# Designing an antibody Fv against 30S ribosomal protein S17

Target, S17 from Tremblaya princeps: MARRRQGVVLRKVCPTTAVVALRSVRRHKLYKRSTVAVLRVFAHDPRRTTSAGSTATVRECRPVSRTKSWIVEYGA

Starting Fv, numbered sequentially along each chain: VH: EVQLVESGGGLVQPGGSLRLSCAASGFTFSDYAMNWVRQAPGKGLEWVGFIRSKKYGDTTEYSTSVKGRFTISRDNSKNTLYLQMNSLRAEDTAVYYCARDSSRYYLDFWGQGTLVTVSS VL: DIQMTQSPSSLSASVGDRVTITCRASSSISYVHWYQQKPGKAPKLLIYDTNSLQSGVPSRFSGSGSGTDYTLTISSLQPEDFATYYCQQSWDLYLTFGQGTKLEIK

Modelled complex:
């Protein structure tokens, strides 16, 4: 099942491809600390709606290239 | 329920102009990208262009067959999509549909279409 | 532009038959959508994201495929399935449709 993630667009490789930073926060119950993991993904942007600095919702899709296995969801 | 109703089709001479309207109801119009798709008599579907939602500045994109001649616009206060067609040619004769874009890039709702006939 | 080539252009079949319509993309994509159009009517979405059935569409319709090759299948043809079927890609900016497959019921 494709998992939806929200992230910040770092840059555009081309008009239809965005690099999106996805963040997760893990809280270690024992140590009472939170850590932030950042994953940079290449996301397909069919409607060319992403720009650097904006937020985007992405989901995993079947890869069409070695690096592009995410797609931008439009709107909201 | 989602409804899309096109109007403004008719007979026009080559080189003429015509403006189509699509009245939208049953959804928050400004949140959605909207498409125009046309179908020549007895032929298949051809995408004409789209206009992005308000969030993305109502910007437009066009197929190469109409770029420079057609202009898509929207009035979000009136829930209405427009297609201004200039420099019409015989090959523009078609039924013109407006269609709502989904968040996953398929056209989930279509109007009934309006016929544009370009003949001398 | 990504071109979509449907086959066959038309076919005739009997009620109860299994019918398969194919759609080939000129380059690899992740998703195809399918539409049904009856004479004098607007197109109607049947299947989105290759294999997901739109609400209200009978379960005899199914879709499959990946890469460049996609299919629409009707498992047991009904009289109301007389229509033209279109595939559509929206992987690149310029949406393209297949040329259509006209399905006639014998």
């Amino acid at each position: 099942m494709a998992r939806r993630r929200q992230g910040v667009v770092l840059r555009k490789v081309c008009p239809t491809t965005a690099v999106v930073a996805l963040r997760s926060v893990r809280r270690h119950k024992l140590y009472k600390r939170s850590t932030v993991a950042v994953l940079r993904v290449f996301a397909h942007d069919p409607r060319r709606t992403t720009s650097a600095g904006s937020t985007a919702t992405v989901r995993e899709c079947r890869p069409v290239s070695r690096t592009k296995s995410w797609i931008v969801e439009y709107g909201a | 329920e989602v409804q899309l109703v096109e109007s403004g089709g008719g007979l026009v001479q080559p080189g003429g102009s015509l403006r189509l309207s699509c009245a939208a109801s049953g959804f928050t119009f400004s949140d959605y990208a909207m498409n125009w798709v046309r179908q020549a008599p007895g032929k298949g579907l051809e995408w004409v262009g789209f206009i992005r939602s308000k969030k993305y500045g109502d910007t437009t994109e066009y197929s190469t067959s109409v770029k420079g001649r057609f202009t898509i616009s929207r009035d979000n206060s009136k829930n209405t999509l427009y297609l201004q067609m200039n420099s019409l040619r015989a090959e523009d004769t078609a039924v013109y549909y407006c269609a709502r874009d989904s968040s996953r890039y398929y056209l989930d709702f279509w109007g009934q279409g309006t016929l544009v006939t370009v003949s001398s | 532009d990504i071109q979509m080539t449907q086959s066959p252009s038309s076919l005739s079949a009997s009620v109860g038959d299994r019918v398969t319509i194919t759609c080939r993309a000129s380059s690899s994509i992740s998703y195809v959508h399918w539409y049904q159009q009856k004479p004098g009517k607007a197109p109607k979405l049947l299947i989105y994201d290759t294999n997901s059935l739109q609400s209200g569409v009978p379960s005899r319709f199914s879709g499959s495929g990946s890469g460049t090759d996609y299919t629409l299948t009707i498992s047991s043809l009904q009289p109301e399935d007389f229509a033209t079927y279109y595939c559509q890609q929206s992987w690149d900016l310029y949406l393209t449709f297949g040329q259509g497959t006209k399905l006639e019921i014998k």

Every structure and binding effect described here is predicted by computation, not measured.

## Light-chain Y31R

Problem: What does light-chain Y31R do in CDR-L1?

Solution: It is predicted to diminish binding sharply. The tyrosine hydrogen-bonds to target R59 and lies against R59 and C61, whereas the mutant has no reliable pose. A positive charge beside R59 probably causes repulsion. The starting design remains the running best.

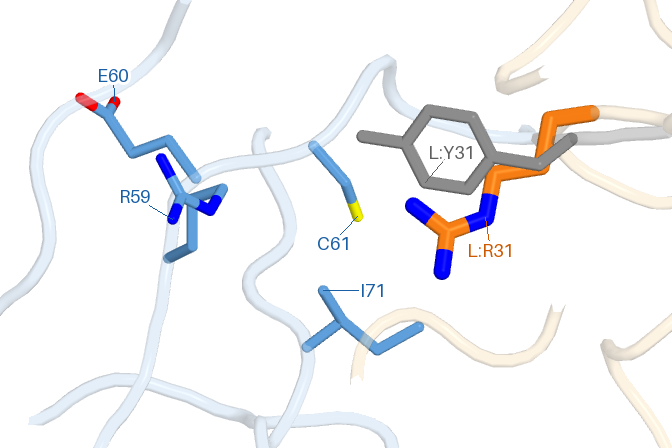
Light-chain Y31R near target R59, E60, C61 and I71, with the old side chain gray, the new one orange and target residues blue. Throughout, dashed lines are the polar contacts of just the one model drawn; the discussion ignores those that don't recur across predictions.

## Light-chain L93E

Problem: How does light-chain L93E fare in CDR-L3?

Solution: The mutant underperforms in silico and is dropped. Leucine rests against target R47 and R48, but with glutamate no dependable pose emerges. Despite their charge, these arginines may offer this position mainly nonpolar contact.

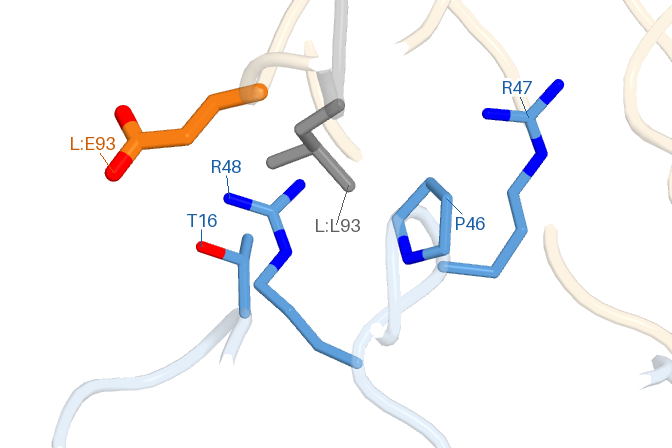
Light-chain L93E near target T16, P46, R47 and R48.

## Heavy-chain A33I

Problem: What follows from heavy-chain A33I in CDR-H1?

Solution: The modelled interface improves, making this the running best. Alanine touches only target Y74. Isoleucine also reaches R47, plausibly filling spare space, and its backbone hydrogen-bonds to Y74. Heavy-chain D101 and S102 gain backbone hydrogen bonds to Y74 while S103 loses its own, and heavy-chain K55 meets target A76.

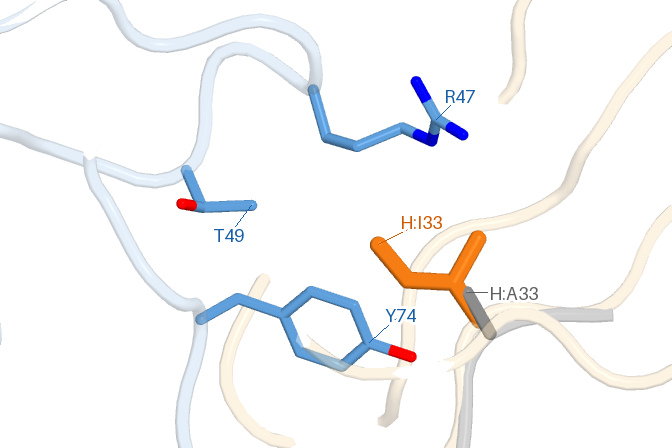
Heavy-chain A33I near target R47, T49 and Y74.

## Heavy-chain D31N and light-chain Y31M

Problem: What happens when heavy-chain D31N and light-chain Y31M are made together?

Solution: The pair is predicted to boost binding, and both are carried forward. In CDR-H1, asparagine keeps aspartate's contact with target A76. Methionine gives up tyrosine's hydrogen bond to target R59 and only grazes R59, C61 and I71. Heavy-chain S102 loses its bond to target Y74. These contacts do not explain the gain, and neither substitution can be credited alone.

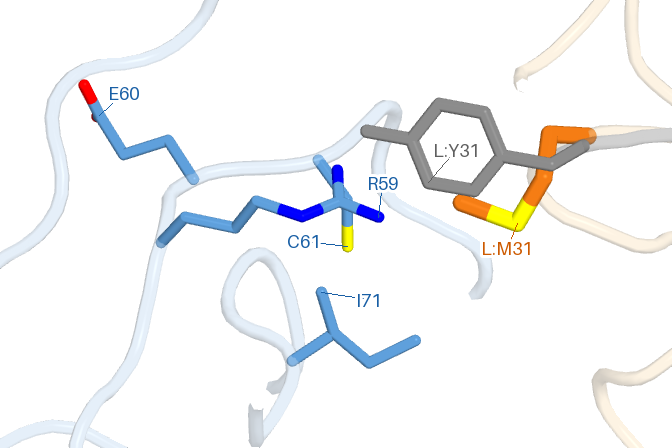
Light-chain Y31M near target R59, E60, C61 and I71.

## Heavy-chain D101S

Problem: What is the effect of heavy-chain D101S in CDR-H3?

Solution: The modelled interface deteriorates severely, so aspartate stays. It forms a salt bridge with target R47 and a backbone hydrogen bond to Y74, while the serine mutant cannot be placed reliably. Losing the charge that pairs with R47 is the likely cause.

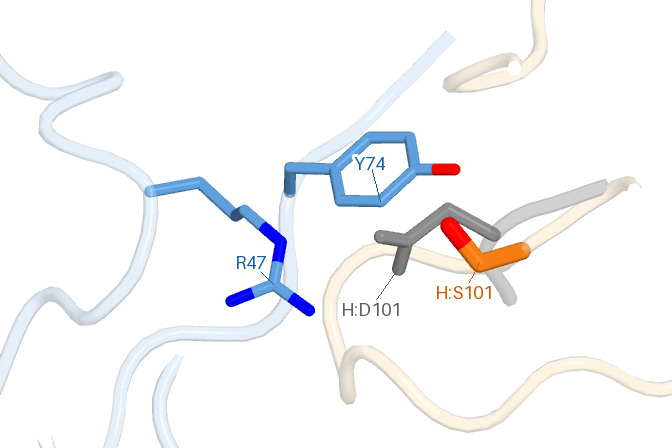
Heavy-chain D101S laid onto the earlier design's pose, near target R47 and Y74.

## Heavy-chain R52D

Problem: How does heavy-chain R52D in CDR-H2 compare with the running best?

Solution: It underperforms in silico by a wide margin and is discarded. Arginine hydrogen-bonds to the backbone of target R47. Aspartate is shorter and cannot donate that bond, which may explain why the mutant's pose is uncertain.

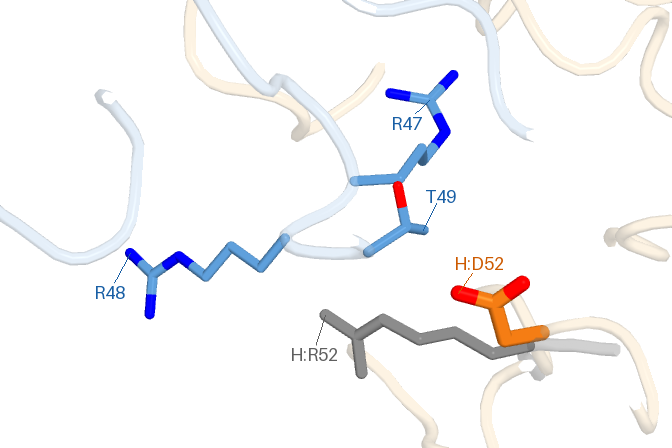
Heavy-chain R52D laid onto the earlier design's pose, near target R47, R48 and T49.

## Light-chain S30D

Problem: What does light-chain S30D change in CDR-L1?

Solution: This substitution is predicted to diminish binding and is not kept. Serine touches target C61 and hydrogen-bonds to the R62 backbone. Aspartate instead forms a salt bridge with target R59, while light-chain D49 loses its own bridge to R59. The new acid seems merely to displace an existing partner, and a new bond from heavy-chain R52 to the target R48 backbone does not compensate.

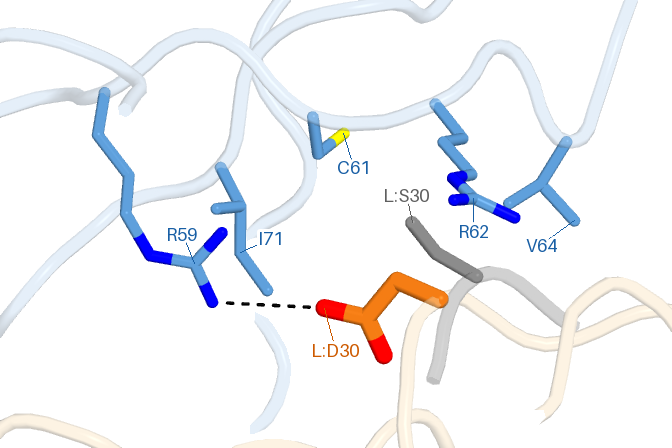
Light-chain S30D near target R59, C61, R62, V64 and I71.

## Light-chain S30A

Problem: What about light-chain S30A at the same position?

Solution: Predicted binding is about the same, and serine stays. Alanine keeps the contact with target C61 but loses the bond to R62, while light-chain M31 settles against target I71. The serine's hydrogen bond appears dispensable.

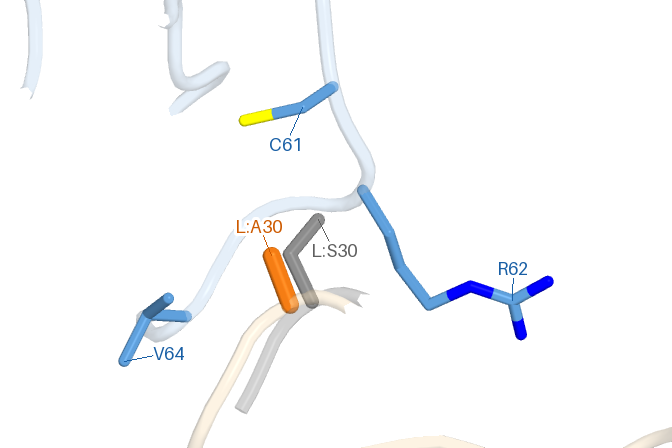
Light-chain S30A near target C61, R62 and V64.

## Light-chain Y48H

Problem: What comes of light-chain Y48H in the framework?

Solution: The modelled interface holds level, and the running best stands. Tyrosine touches target M1, while histidine makes no lasting contact. Touching the target's N-terminus probably contributes little.

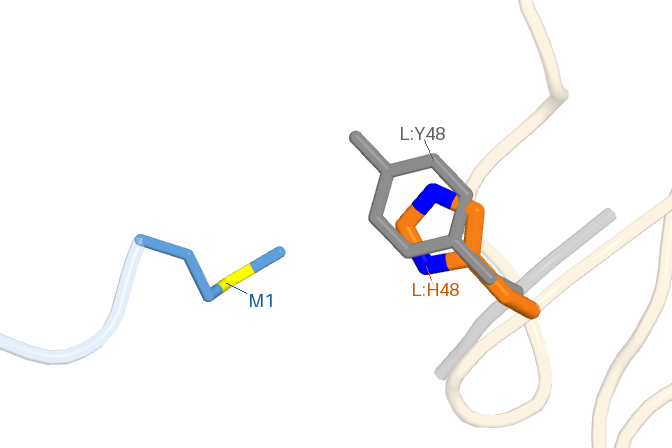
Light-chain Y48H near target M1.

## Light-chain I29P

Problem: How does CDR-L1 respond to light-chain I29P?

Solution: The mutant roughly ties in silico and is not adopted. Isoleucine only brushes target V64, so there seems little to lose when proline makes no persistent contact. Elsewhere, heavy-chain Y105 gains a backbone hydrogen bond to target R47.

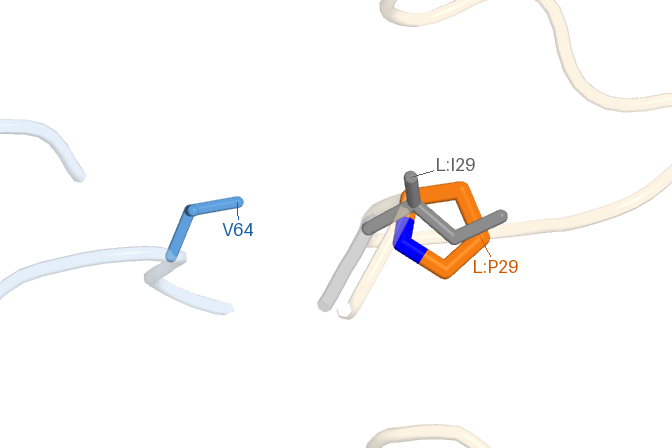
Light-chain I29P near target V64.

## Heavy-chain D101E

Problem: What does heavy-chain D101E do in CDR-H3?

Solution: It outperforms the running best in silico and replaces it. Glutamate retains both the salt bridge with target R47 and the backbone bond to Y74. Heavy-chain S103 regains its backbone bond with target Y74, and the backbone of light-chain D92 now bonds to target R47. The longer side chain may preserve the charge pair that serine lacked while letting nearby loops sit better.

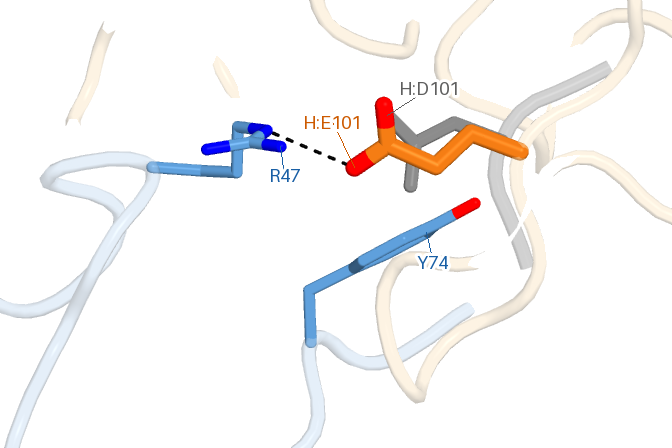
Heavy-chain D101E near target R47 and Y74.

## Light-chain S90V

Problem: How does light-chain S90V fare in CDR-L3?

Solution: Predicted binding hardly moves, so serine is retained. Valine presses against target P46 and R47, which serine only skims. New contacts join heavy-chain N35 to target R47, heavy-chain S103 to target E73, and light-chain D92 to target T16. However, heavy-chain S103 loses its backbone bond and Y105 its packing with target Y74, and light-chain S30 loses its bond to target R62. Gains and losses apparently cancel.

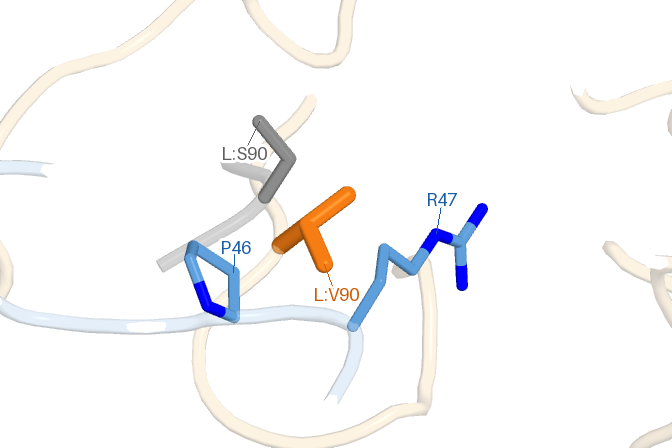
Light-chain S90V near target P46 and R47.

## Light-chain L95A

Problem: What follows from light-chain L95A in CDR-L3?

Solution: The modelled interface is essentially as good as before, and leucine stays. Leucine lies against target R47, which alanine scarcely reaches. Other binder residues surround R47, perhaps making this contact redundant.

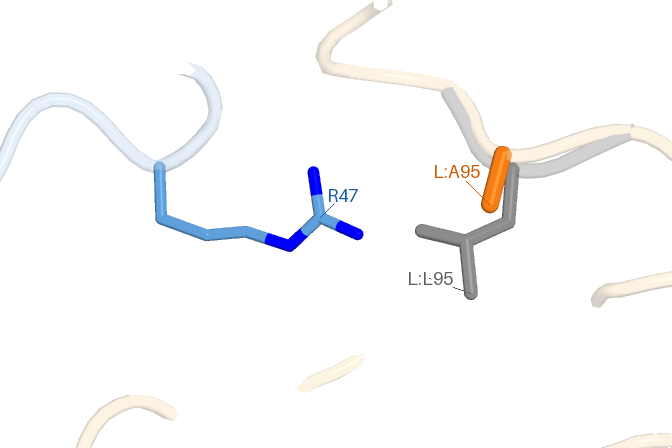
Light-chain L95A near target R47.

## Light-chain S30A with heavy-chain E101 in place

Problem: What does light-chain S30A do in the current running best?

Solution: Again the mutant performs about equally in silico and is left out. As before, the contact with target C61 survives, the bond to R62 goes, and light-chain M31 rests against target I71.

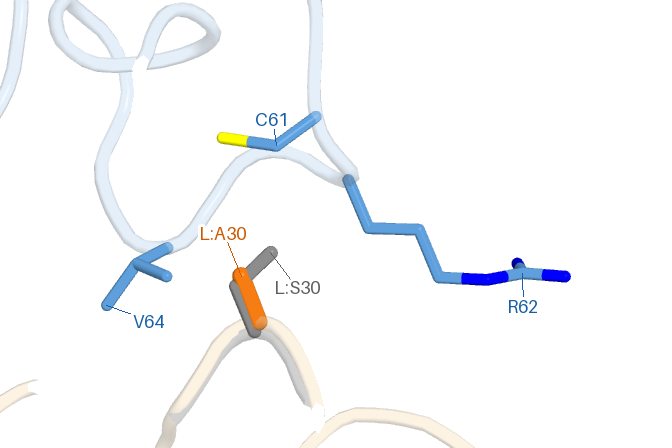
Light-chain S30A near target C61, R62 and V64.

## Light-chain S90E

Problem: What is the effect of light-chain S90E in CDR-L3?

Solution: The modelled interface deteriorates, and the substitution is dropped. Like serine, glutamate only skims target P46 and R47, forming no salt bridge. Light-chain D92 loses its backbone bond to target R47, and light-chain L95 its contact there. Since valine is tolerated, a longer, charged side chain probably disturbs the loop.

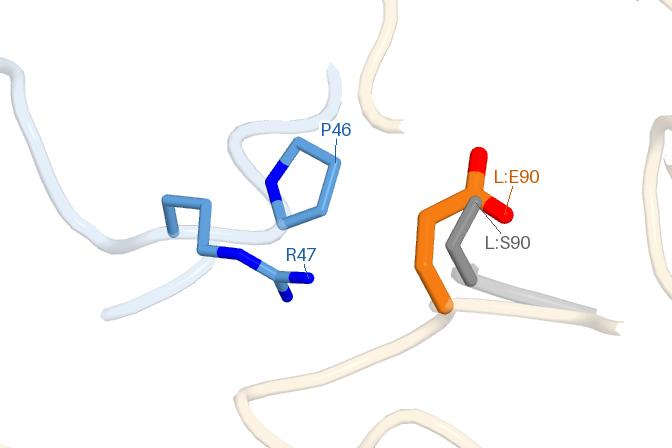
Light-chain S90E near target P46 and R47.

## The overall best design

The best design carries heavy-chain D31N, A33I and D101E with light-chain Y31M. It far outperforms the starting design in silico, and its interface is predicted with confidence.

Final sequence: VH: EVQLVESGGGLVQPGGSLRLSCAASGFTFSNYIMNWVRQAPGKGLEWVGFIRSKKYGDTTEYSTSVKGRFTISRDNSKNTLYLQMNSLRAEDTAVYYCARESSRYYLDFWGQGTLVTVSS VL: DIQMTQSPSSLSASVGDRVTITCRASSSISMVHWYQQKPGKAPKLLIYDTNSLQSGVPSRFSGSGSGTDYTLTISSLQPEDFATYYCQQSWDLYLTFGQGTKLEIK

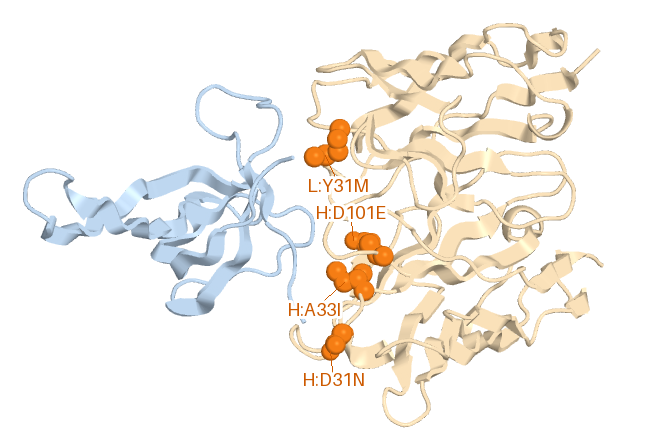
The final complex, with the target pale blue, the binder pale orange and side chains that differ from the start as orange spheres.

## What this target wants from a binder

The predictions favor an interface built around target R47 and Y74. At heavy-chain 101 they favor an acid to pair with R47, glutamate over aspartate. They also favor isoleucine over alanine at heavy-chain 33, touching both target residues, and arginine at heavy-chain 52, bonding to the R47 backbone. Light-chain 93 does better with leucine than glutamate.

Aromatic heavy-chain F50, Y56 and Y105 and light-chain W91 supply broad packing. Salt bridges join heavy-chain R104 to target E73 and light-chain D49 to target R59. None of these binder positions was varied, so their importance is inferred from contacts alone.

Light-chain 29, 48 and 95 tolerate the substitutions tried, and light-chain 30 and 90 accept small, uncharged side chains. The predictions disfavor arginine at light-chain 31, beside target R59. They also disfavor adding acids simply because the target is rich in arginine: those at heavy-chain 52 and light-chain 30, 90 and 93 are all predicted to diminish binding.